Substitutions in a minibinder against a zinc finger CHC2-type domain-containing protein

The target was a zinc finger CHC2-type domain-containing protein from Gammaproteobacteria.

Target sequence: MSRLSADVLKAALPASAYYRRELPTMPHTRHAGWVDGGLCPFHDDQHRGNFRVNLDTGAFCCFSCGAKGGDILAFHQRRHGLDFPETIRDLAERFLFNGGREDE

Starting binder sequence: SIERVIRTFSRLLVDLLLPELSPSEKRRFERKAFDIGMKDPRRFARKYQNLIEYFERIEKRYAALGEIDENDENFRKQREFRELGKELIRLVRQ

Predicted structure:
């Protein structure tokens, strides 16, 4: 899968929309850029303040366990243990083509 | 008609997002996208507005660099997708 295919998916799925659904402990915010991500999902985090996400780029970083990545693809891949093609498919199916999320 | 636009848009959307899928899997996602778009066309158009704008920026960048290749299949798909996306946005605004 090329960088172009990854860039297409990221343009279709804004990082803010993704993290709002994937990080249930992330505080609601109107800010852009780097924000509090809530509890880190990559270790047994008991203390807020260690996990940050960038709502513009999808980058993430945990200052406690060292988990980090440059975009929501890296996050999703690490979070769910998927290879790169599986990550693209899963993101598309769960976030872009999910008919079960429709409201009338 | 908006149905024709949504059908073709959905096909191109899957081709651009999931190019590695088998033809049968692509048709499955096309059906899902089409059904979503027909149920709520305004929300469907809004959902993909960022992607439509992304391809507009990409084409503008290539044009500015003198790098447009009219024979490139991916370029032609991206252009058609963008044009259909703009038409969809226009139709749902009526």
């Amino acid at each position: 899968m090329s960088r172009l295919s990854a860039d297409v998916l990221k343009a279709a799925l804004p990082a803010s929309a993704y993290y709002r659904r994937e990080l249930p402990t992330m505080p609601h915010t109107r800010h852009a850029g780097w924000v509090d991500g809530g509890l880190c999902p990559f270790h047994d985090d008991q203390h807020r303040g260690n996990f940050r996400v960038n709502l513009d780029t999808g980058a993430f970083c945990c200052f406690s366990c060292g988990a980090k990545g440059g975009d929501i693809l890296a996050f999703h891949q690490r979070r769910h243990g998927l290879d790169f093609p599986e990550t693209i498919r899963d993101l598309a199916e769960r976030f872009l083509f999910n008919g079960g999320r429709e409201d009338e | 008609s908006i149905e024709r636009v949504i059908r073709t848009f959905s096909r191109l959307l899957v081709d651009l997002l999931l190019p590695e899928l088998s033809p049968s899997e692509k048709r499955r996602f096309e059906r899902k996208a089409f059904d979503i778009g027909m149920k709520d066309p305004r929300r469907f158009a809004r959902k993909y507005q960022n992607l439509i704008e992304y391809f507009e920026r990409i084409e503008k960048r290539y044009a500015a660099l003198g790098e447009i290749d009219e024979n490139d299949e991916n370029f032609r798909k991206q252009r058609e997708f963008r044009e259909l996306g703009k038409e969809l946005i226009r139709l749902v605004r009526q």

All structures and binding outcomes reported here came from computation, not from experiment.

(1) Isoleucine in place of Glu30, in binder helix 2, scored level with the parent (the best design so far, here the starting sequence) and was not kept. Neither side chain made lasting contact with the target, which probably explained the indifference to losing a charge.

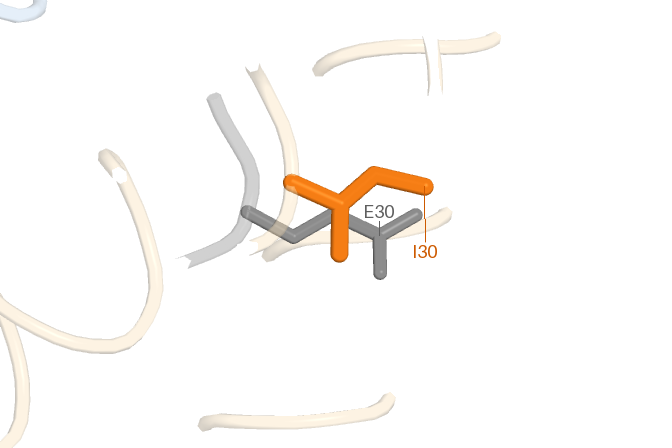
Isoleucine (orange) in place of Glu30 (gray), with no target residue, otherwise shown in blue, near enough to draw. Only one of the repeated predictions is pictured each time, with dashes for its possible hydrogen bonds; the discussion ignores those that don't recur across predictions.

(2) With arginine in place of Lys32 in helix 2, predicted affinity was essentially unchanged, and the parent was retained. Both residues formed a salt bridge with target Glu93 and lay against target Phe97, although binder Arg28 lost its own bridge to Glu93. Either long, positively charged side chain appeared to suit this site.

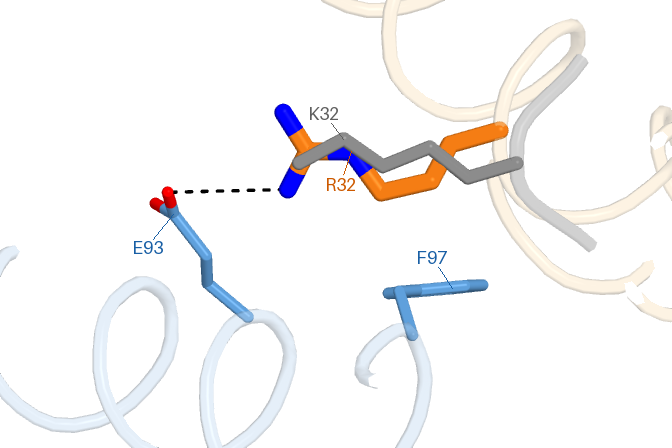
Arginine in place of Lys32, with target Glu93 and Phe97.

(3) A candidate with tyrosine in place of Pro19, glutamate in place of Arg28 and isoleucine in place of Tyr48 scored far below the parent. Loop residue Tyr19 gained contacts with target Met1, Ser2 and Ser5. However, charge reversal at position 28 in helix 2 removed a salt bridge to target Glu93, and Ile48 in helix 3 lacked the tyrosine's hydrogen bond to the target Leu96 backbone. Binder Leu13 and Leu17 also left target Phe97. Together, these losses plausibly outweighed the gains.

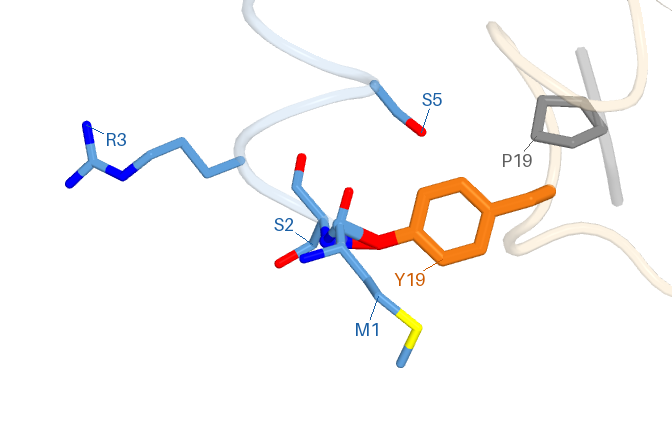
Tyrosine in place of Pro19, with target Met1, Ser2, Arg3 and Ser5.

(4) Isoleucine in place of Lys32, leucine in place of Tyr54 and tyrosine in place of Gln78 were together expected to reduce affinity greatly. Ile32 still met target Phe97 but could not pair with target Glu93. Leu54 in helix 3 stayed against target Ala11, and Tyr78 in helix 4 packed against target Leu4 and Val8, while binder Leu17 separated from target Leu96 and Phe97. The lost salt bridge and hydrophobic packing were likely costs, though no substitution was isolated.

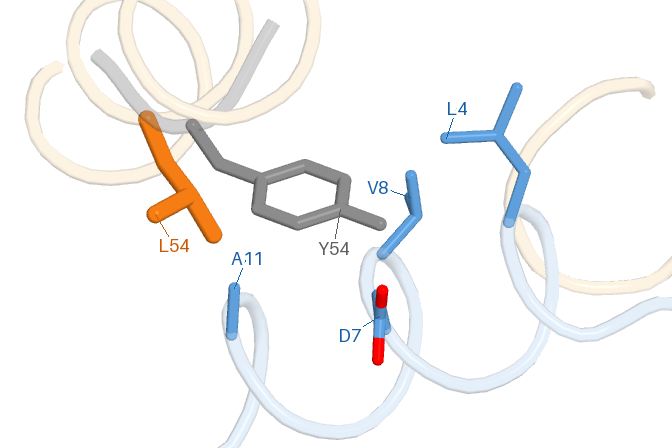
Leucine in place of Tyr54, with target Leu4, Asp7, Val8 and Ala11.

(5) Valine in place of Asn50, in helix 3, made no appreciable difference in silico and was not adopted. The asparagine only grazed target Ala11 and Pro14, and the valine only Ala11, suggesting a peripheral site in this parent. A new contact between binder Leu21 and target Arg89 brought no evident benefit.

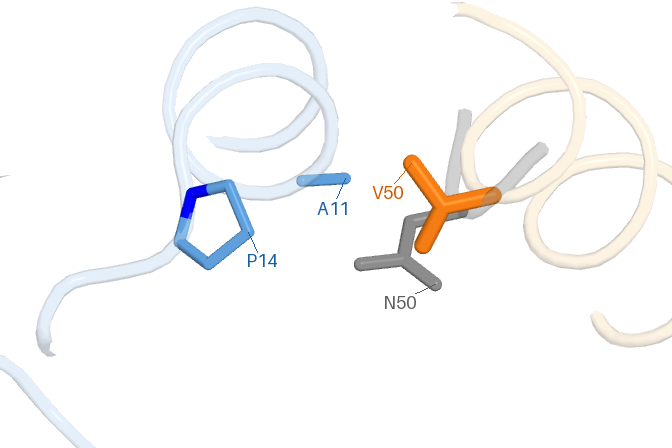
Valine in place of Asn50, with target Ala11 and Pro14.

(6) The candidate carrying phenylalanine in place of Leu17, arginine in place of Lys39 and tyrosine in place of Phe55 underperformed severely in silico, yielding no reliable model of the complex. In the parent, Leu17 in helix 1 nestled among target Val8, Leu9, Leu96 and Phe97, Lys39 in helix 2 paired with target Glu102, and Phe55 in helix 3 touched target Val8. A ring at position 17 may have crowded that hydrophobic patch, but the other substitutions could also have contributed.

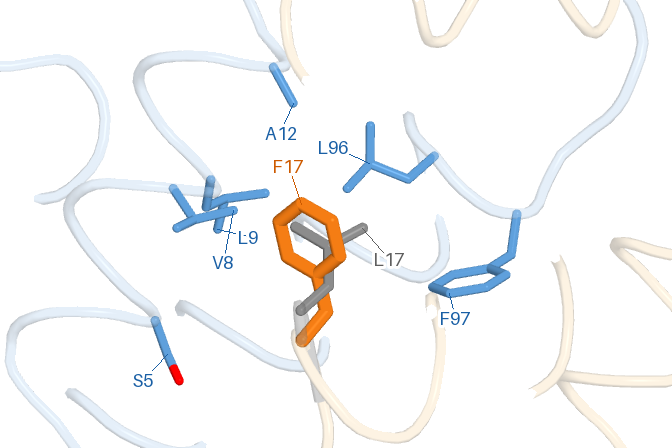
Phenylalanine in place of Leu17, with target Val8, Leu9, Leu96 and Phe97 among the residues drawn.

(7) Aspartate in place of Glu25, phenylalanine in place of Leu51 and serine in place of Tyr54 together scored below the parent. In helix 2, Asp25 lost the salt bridge to target Arg89, probably because it was one carbon shorter. In helix 3, Phe51 kept target Val8 and Ala12 and added Leu96, while Ser54 still touched target Ala11. The extra packing apparently failed to offset the lost bridge and the separation of binder Leu17 from target Phe97.

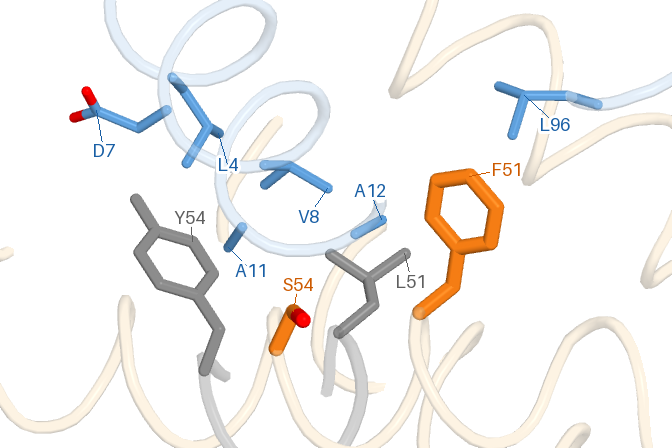
Phenylalanine in place of Leu51 and serine in place of Tyr54, with target residues including Val8, Ala11, Ala12 and Leu96.

(8) Predicted affinity fell sharply with tyrosine in place of Leu17, tryptophan in place of Leu18 and valine in place of Lys32. The binder could no longer be placed with confidence. In the parent, Leu17 occupied the target's hydrophobic patch, loop residue Leu18 rested on target Ala92, and Lys32 paired with target Glu93. Two adjacent bulky rings, the missing charge, or both may have been responsible.

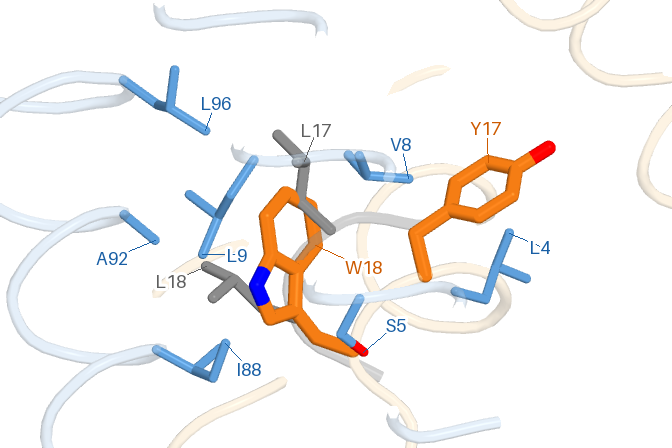
Tyrosine in place of Leu17 and tryptophan in place of Leu18, with target residues including Val8, Leu9, Ile88, Ala92 and Leu96.

(9) Glutamine in place of Ile89, in binder helix 4, scored above the parent, and this candidate became the new parent. Neither residue steadily touched the target. Elsewhere, binder Arg43 gained a hydrogen bond to the target Gly100 backbone, and binder Lys47 lost one to the target Leu96 backbone. This exchange did not clearly explain the gain.

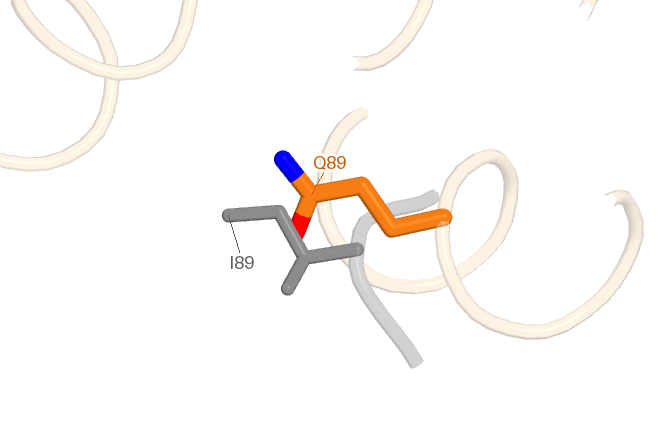
Glutamine in place of Ile89, with no target residue close enough to draw.

(10) Combining tyrosine in place of Leu13, tryptophan in place of Leu16 and isoleucine in place of Ala33 gave a candidate that scored far below the parent and had no dependable bound arrangement. Leu13 in helix 1 and Ala33 in helix 2 had both packed against target Phe97, whereas Leu16 in helix 1 had only brushed target Val8. All three replacements were larger, so crowding was a plausible cause.

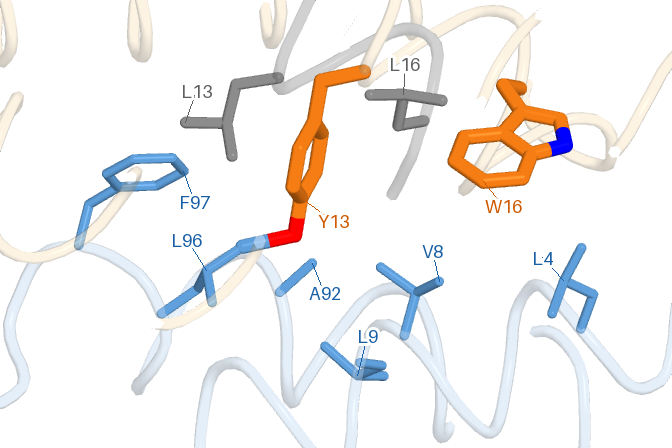
Tyrosine in place of Leu13 and tryptophan in place of Leu16, with target residues including Val8, Leu9, Leu96 and Phe97.

(11) Asparagine in place of Leu13 was, by itself, expected to reduce affinity greatly. Asn13 still touched target Phe97, but offered a polar amide where the ring had met hydrocarbon. Binder Leu17 and Pro19 also lost contacts with target Ser5. Together with candidate 10, this suggested that position 13 needed a nonpolar side chain of moderate size, and that contact alone was insufficient.

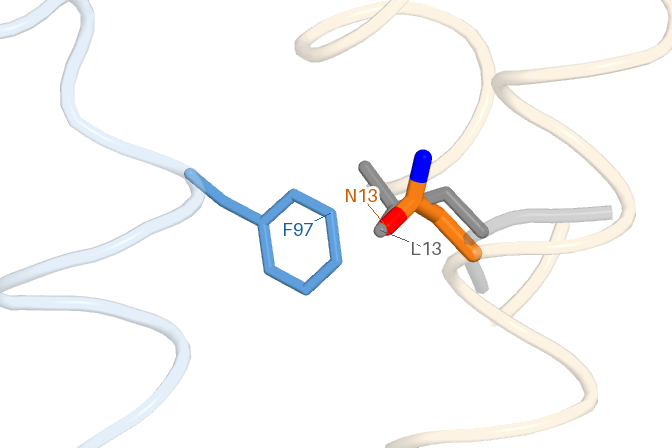
Asparagine in place of Leu13, with target Phe97.

(12) With phenylalanine in place of Leu16, glutamine in place of Pro19 and histidine in place of Glu25, the binder underperformed the parent in silico. Phe16 made only marginal contact, and Gln19 added a hydrogen bond to target Ser2. His25 lay against target Arg89 without forming the glutamate's salt bridge. As in candidate 7, losing that pair was a likely cost, although neither candidate tested it alone.

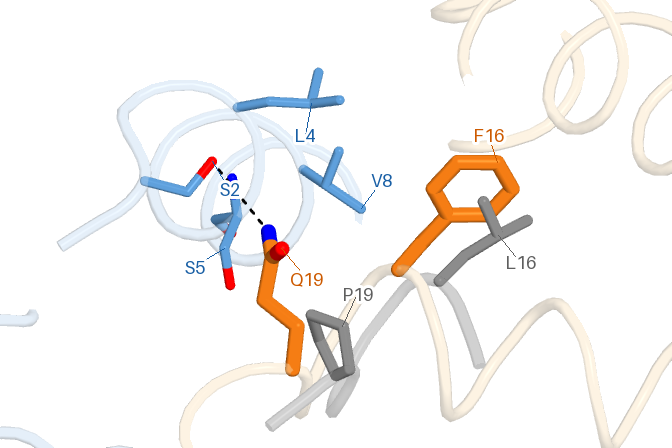
Glutamine in place of Pro19 and phenylalanine in place of Leu16, with target Ser2, Leu4, Ser5 and Val8.

(13) Tryptophan in place of Leu18, as a single substitution, scored below the parent. Where leucine had met only target Ala92, the indole also reached target Ile88, Arg89 and Phe97. Yet binder Leu17, Pro19 and Arg28 lost their respective contacts with target Leu96, Ser5 and Glu93. The large ring apparently gained its packing at the expense of its neighbours.

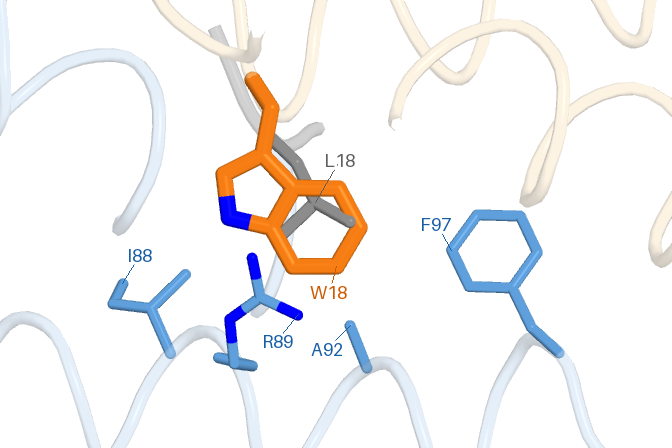
Tryptophan in place of Leu18, with target Ile88, Arg89, Ala92 and Phe97.

(14) Phenylalanine in place of Leu18, serine in place of Ala33 and glutamine in place of Ile36 left predicted affinity about the same and were not carried forward. Phe18 reached the same target residues as the tryptophan had. In helix 2, Ser33 and Gln36 stayed against target Phe97, and Gln36 traded packing on target Gly99 for hydrogen bonds to the target backbone at Leu96 and Phe97. The smaller ring may have fitted better than tryptophan, or the new bonds may have masked a penalty.

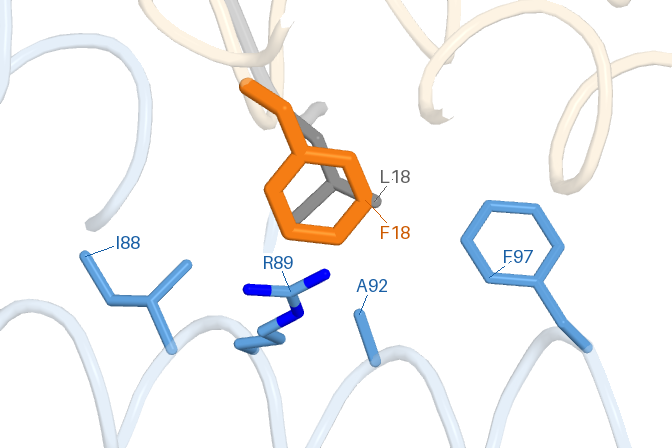
Phenylalanine in place of Leu18, with target Ile88, Arg89, Ala92 and Phe97.

(15) Phenylalanine in place of Lys32 underperformed by a wide margin in silico, and no trustworthy complex emerged. The lysine had both paired with target Glu93 and flanked target Phe97, a dual role that an uncharged ring could not fill. Since arginine was tolerated and every candidate with a hydrophobic residue here scored far lower, positive charge appeared important in these parents.

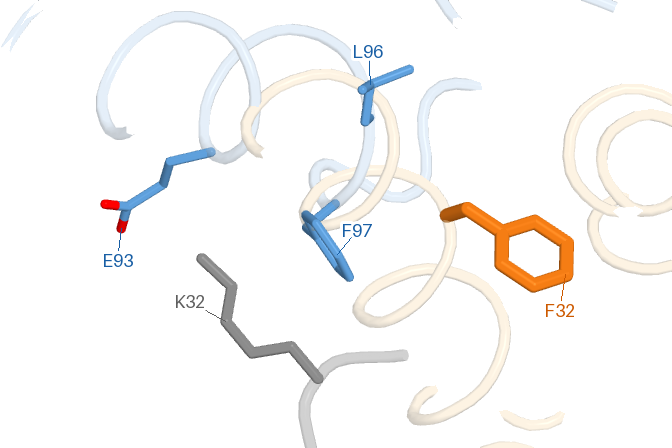
Phenylalanine in place of Lys32, overlaid on the parent's pose, with target Glu93, Leu96 and Phe97.

(16) Aspartate in place of Ser1, leucine in place of Phe29 and proline in place of Glu56 were jointly expected to enhance affinity, and all were kept. Position 1 at the binder's N-terminus and position 56 in helix 3 had no persistent target contact before or after. Leu29 in helix 2 retained target Glu93 and Phe97 but released Arg89. Binder Leu18 shifted from target Ala92 to Ile88 and Arg89, and the backbone of binder Leu16 gained a hydrogen bond to target Ser5. The smaller Leu29 may have let the loop resettle, but the three effects could not be separated.

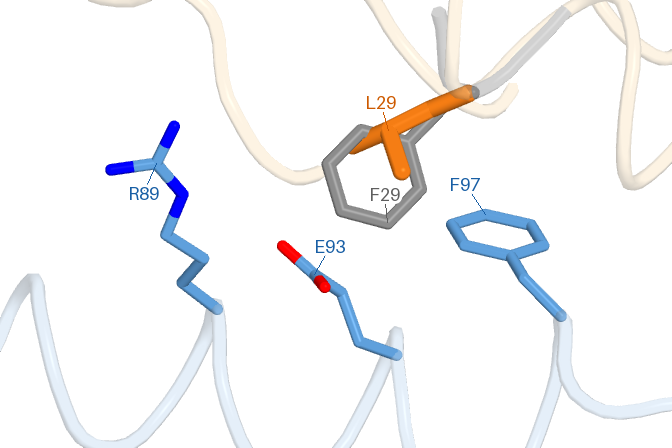
Leucine in place of Phe29, with target Arg89, Glu93 and Phe97.

Candidate 16 was the best design overall. It carried Asp1, Leu29, Pro56 and Gln89, scored far above the starting binder and had a confidently predicted interface.

Final binder sequence: DIERVIRTFSRLLVDLLLPELSPSEKRRLERKAFDIGMKDPRRFARKYQNLIEYFPRIEKRYAALGEIDENDENFRKQREFRELGKELQRLVRQ

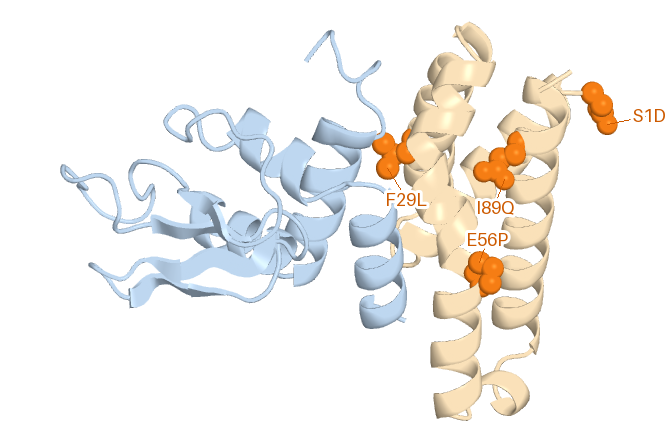
The final complex, with the target pale blue, the binder pale orange and side chains differing from the start as orange spheres.

The predictions favored a binder that surrounded target Phe97 with small to medium aliphatic side chains, supplied by Leu13, Val14, Leu17, Leu29, Ala33 and Ile36. Binder Leu17, Leu51 and Ile58 covered target Val8, and binder Leu18 met target Ile88 and Arg89. Around this core, they favored complementary charges: a glutamate at binder position 25 to reach target Arg89, and basic residues at 28 and 32 near target Glu93, although only Arg28 held that bridge in the final model. Polar contacts completed the interface, with binder Lys47 and Asn50 bonded to the target backbone and binder Arg61 and Tyr62 engaging target Asp7.

Single substitutions argued against asparagine at binder position 13, tryptophan at 18 and phenylalanine at 32. Combined substitutions argued, less firmly, against aromatic residues at 17 and against breaking the salt bridges at 25 and 28. Added bulk often added contacts without raising predicted affinity, so the predictions favored a compact nonpolar core with its flanking charge pairs preserved.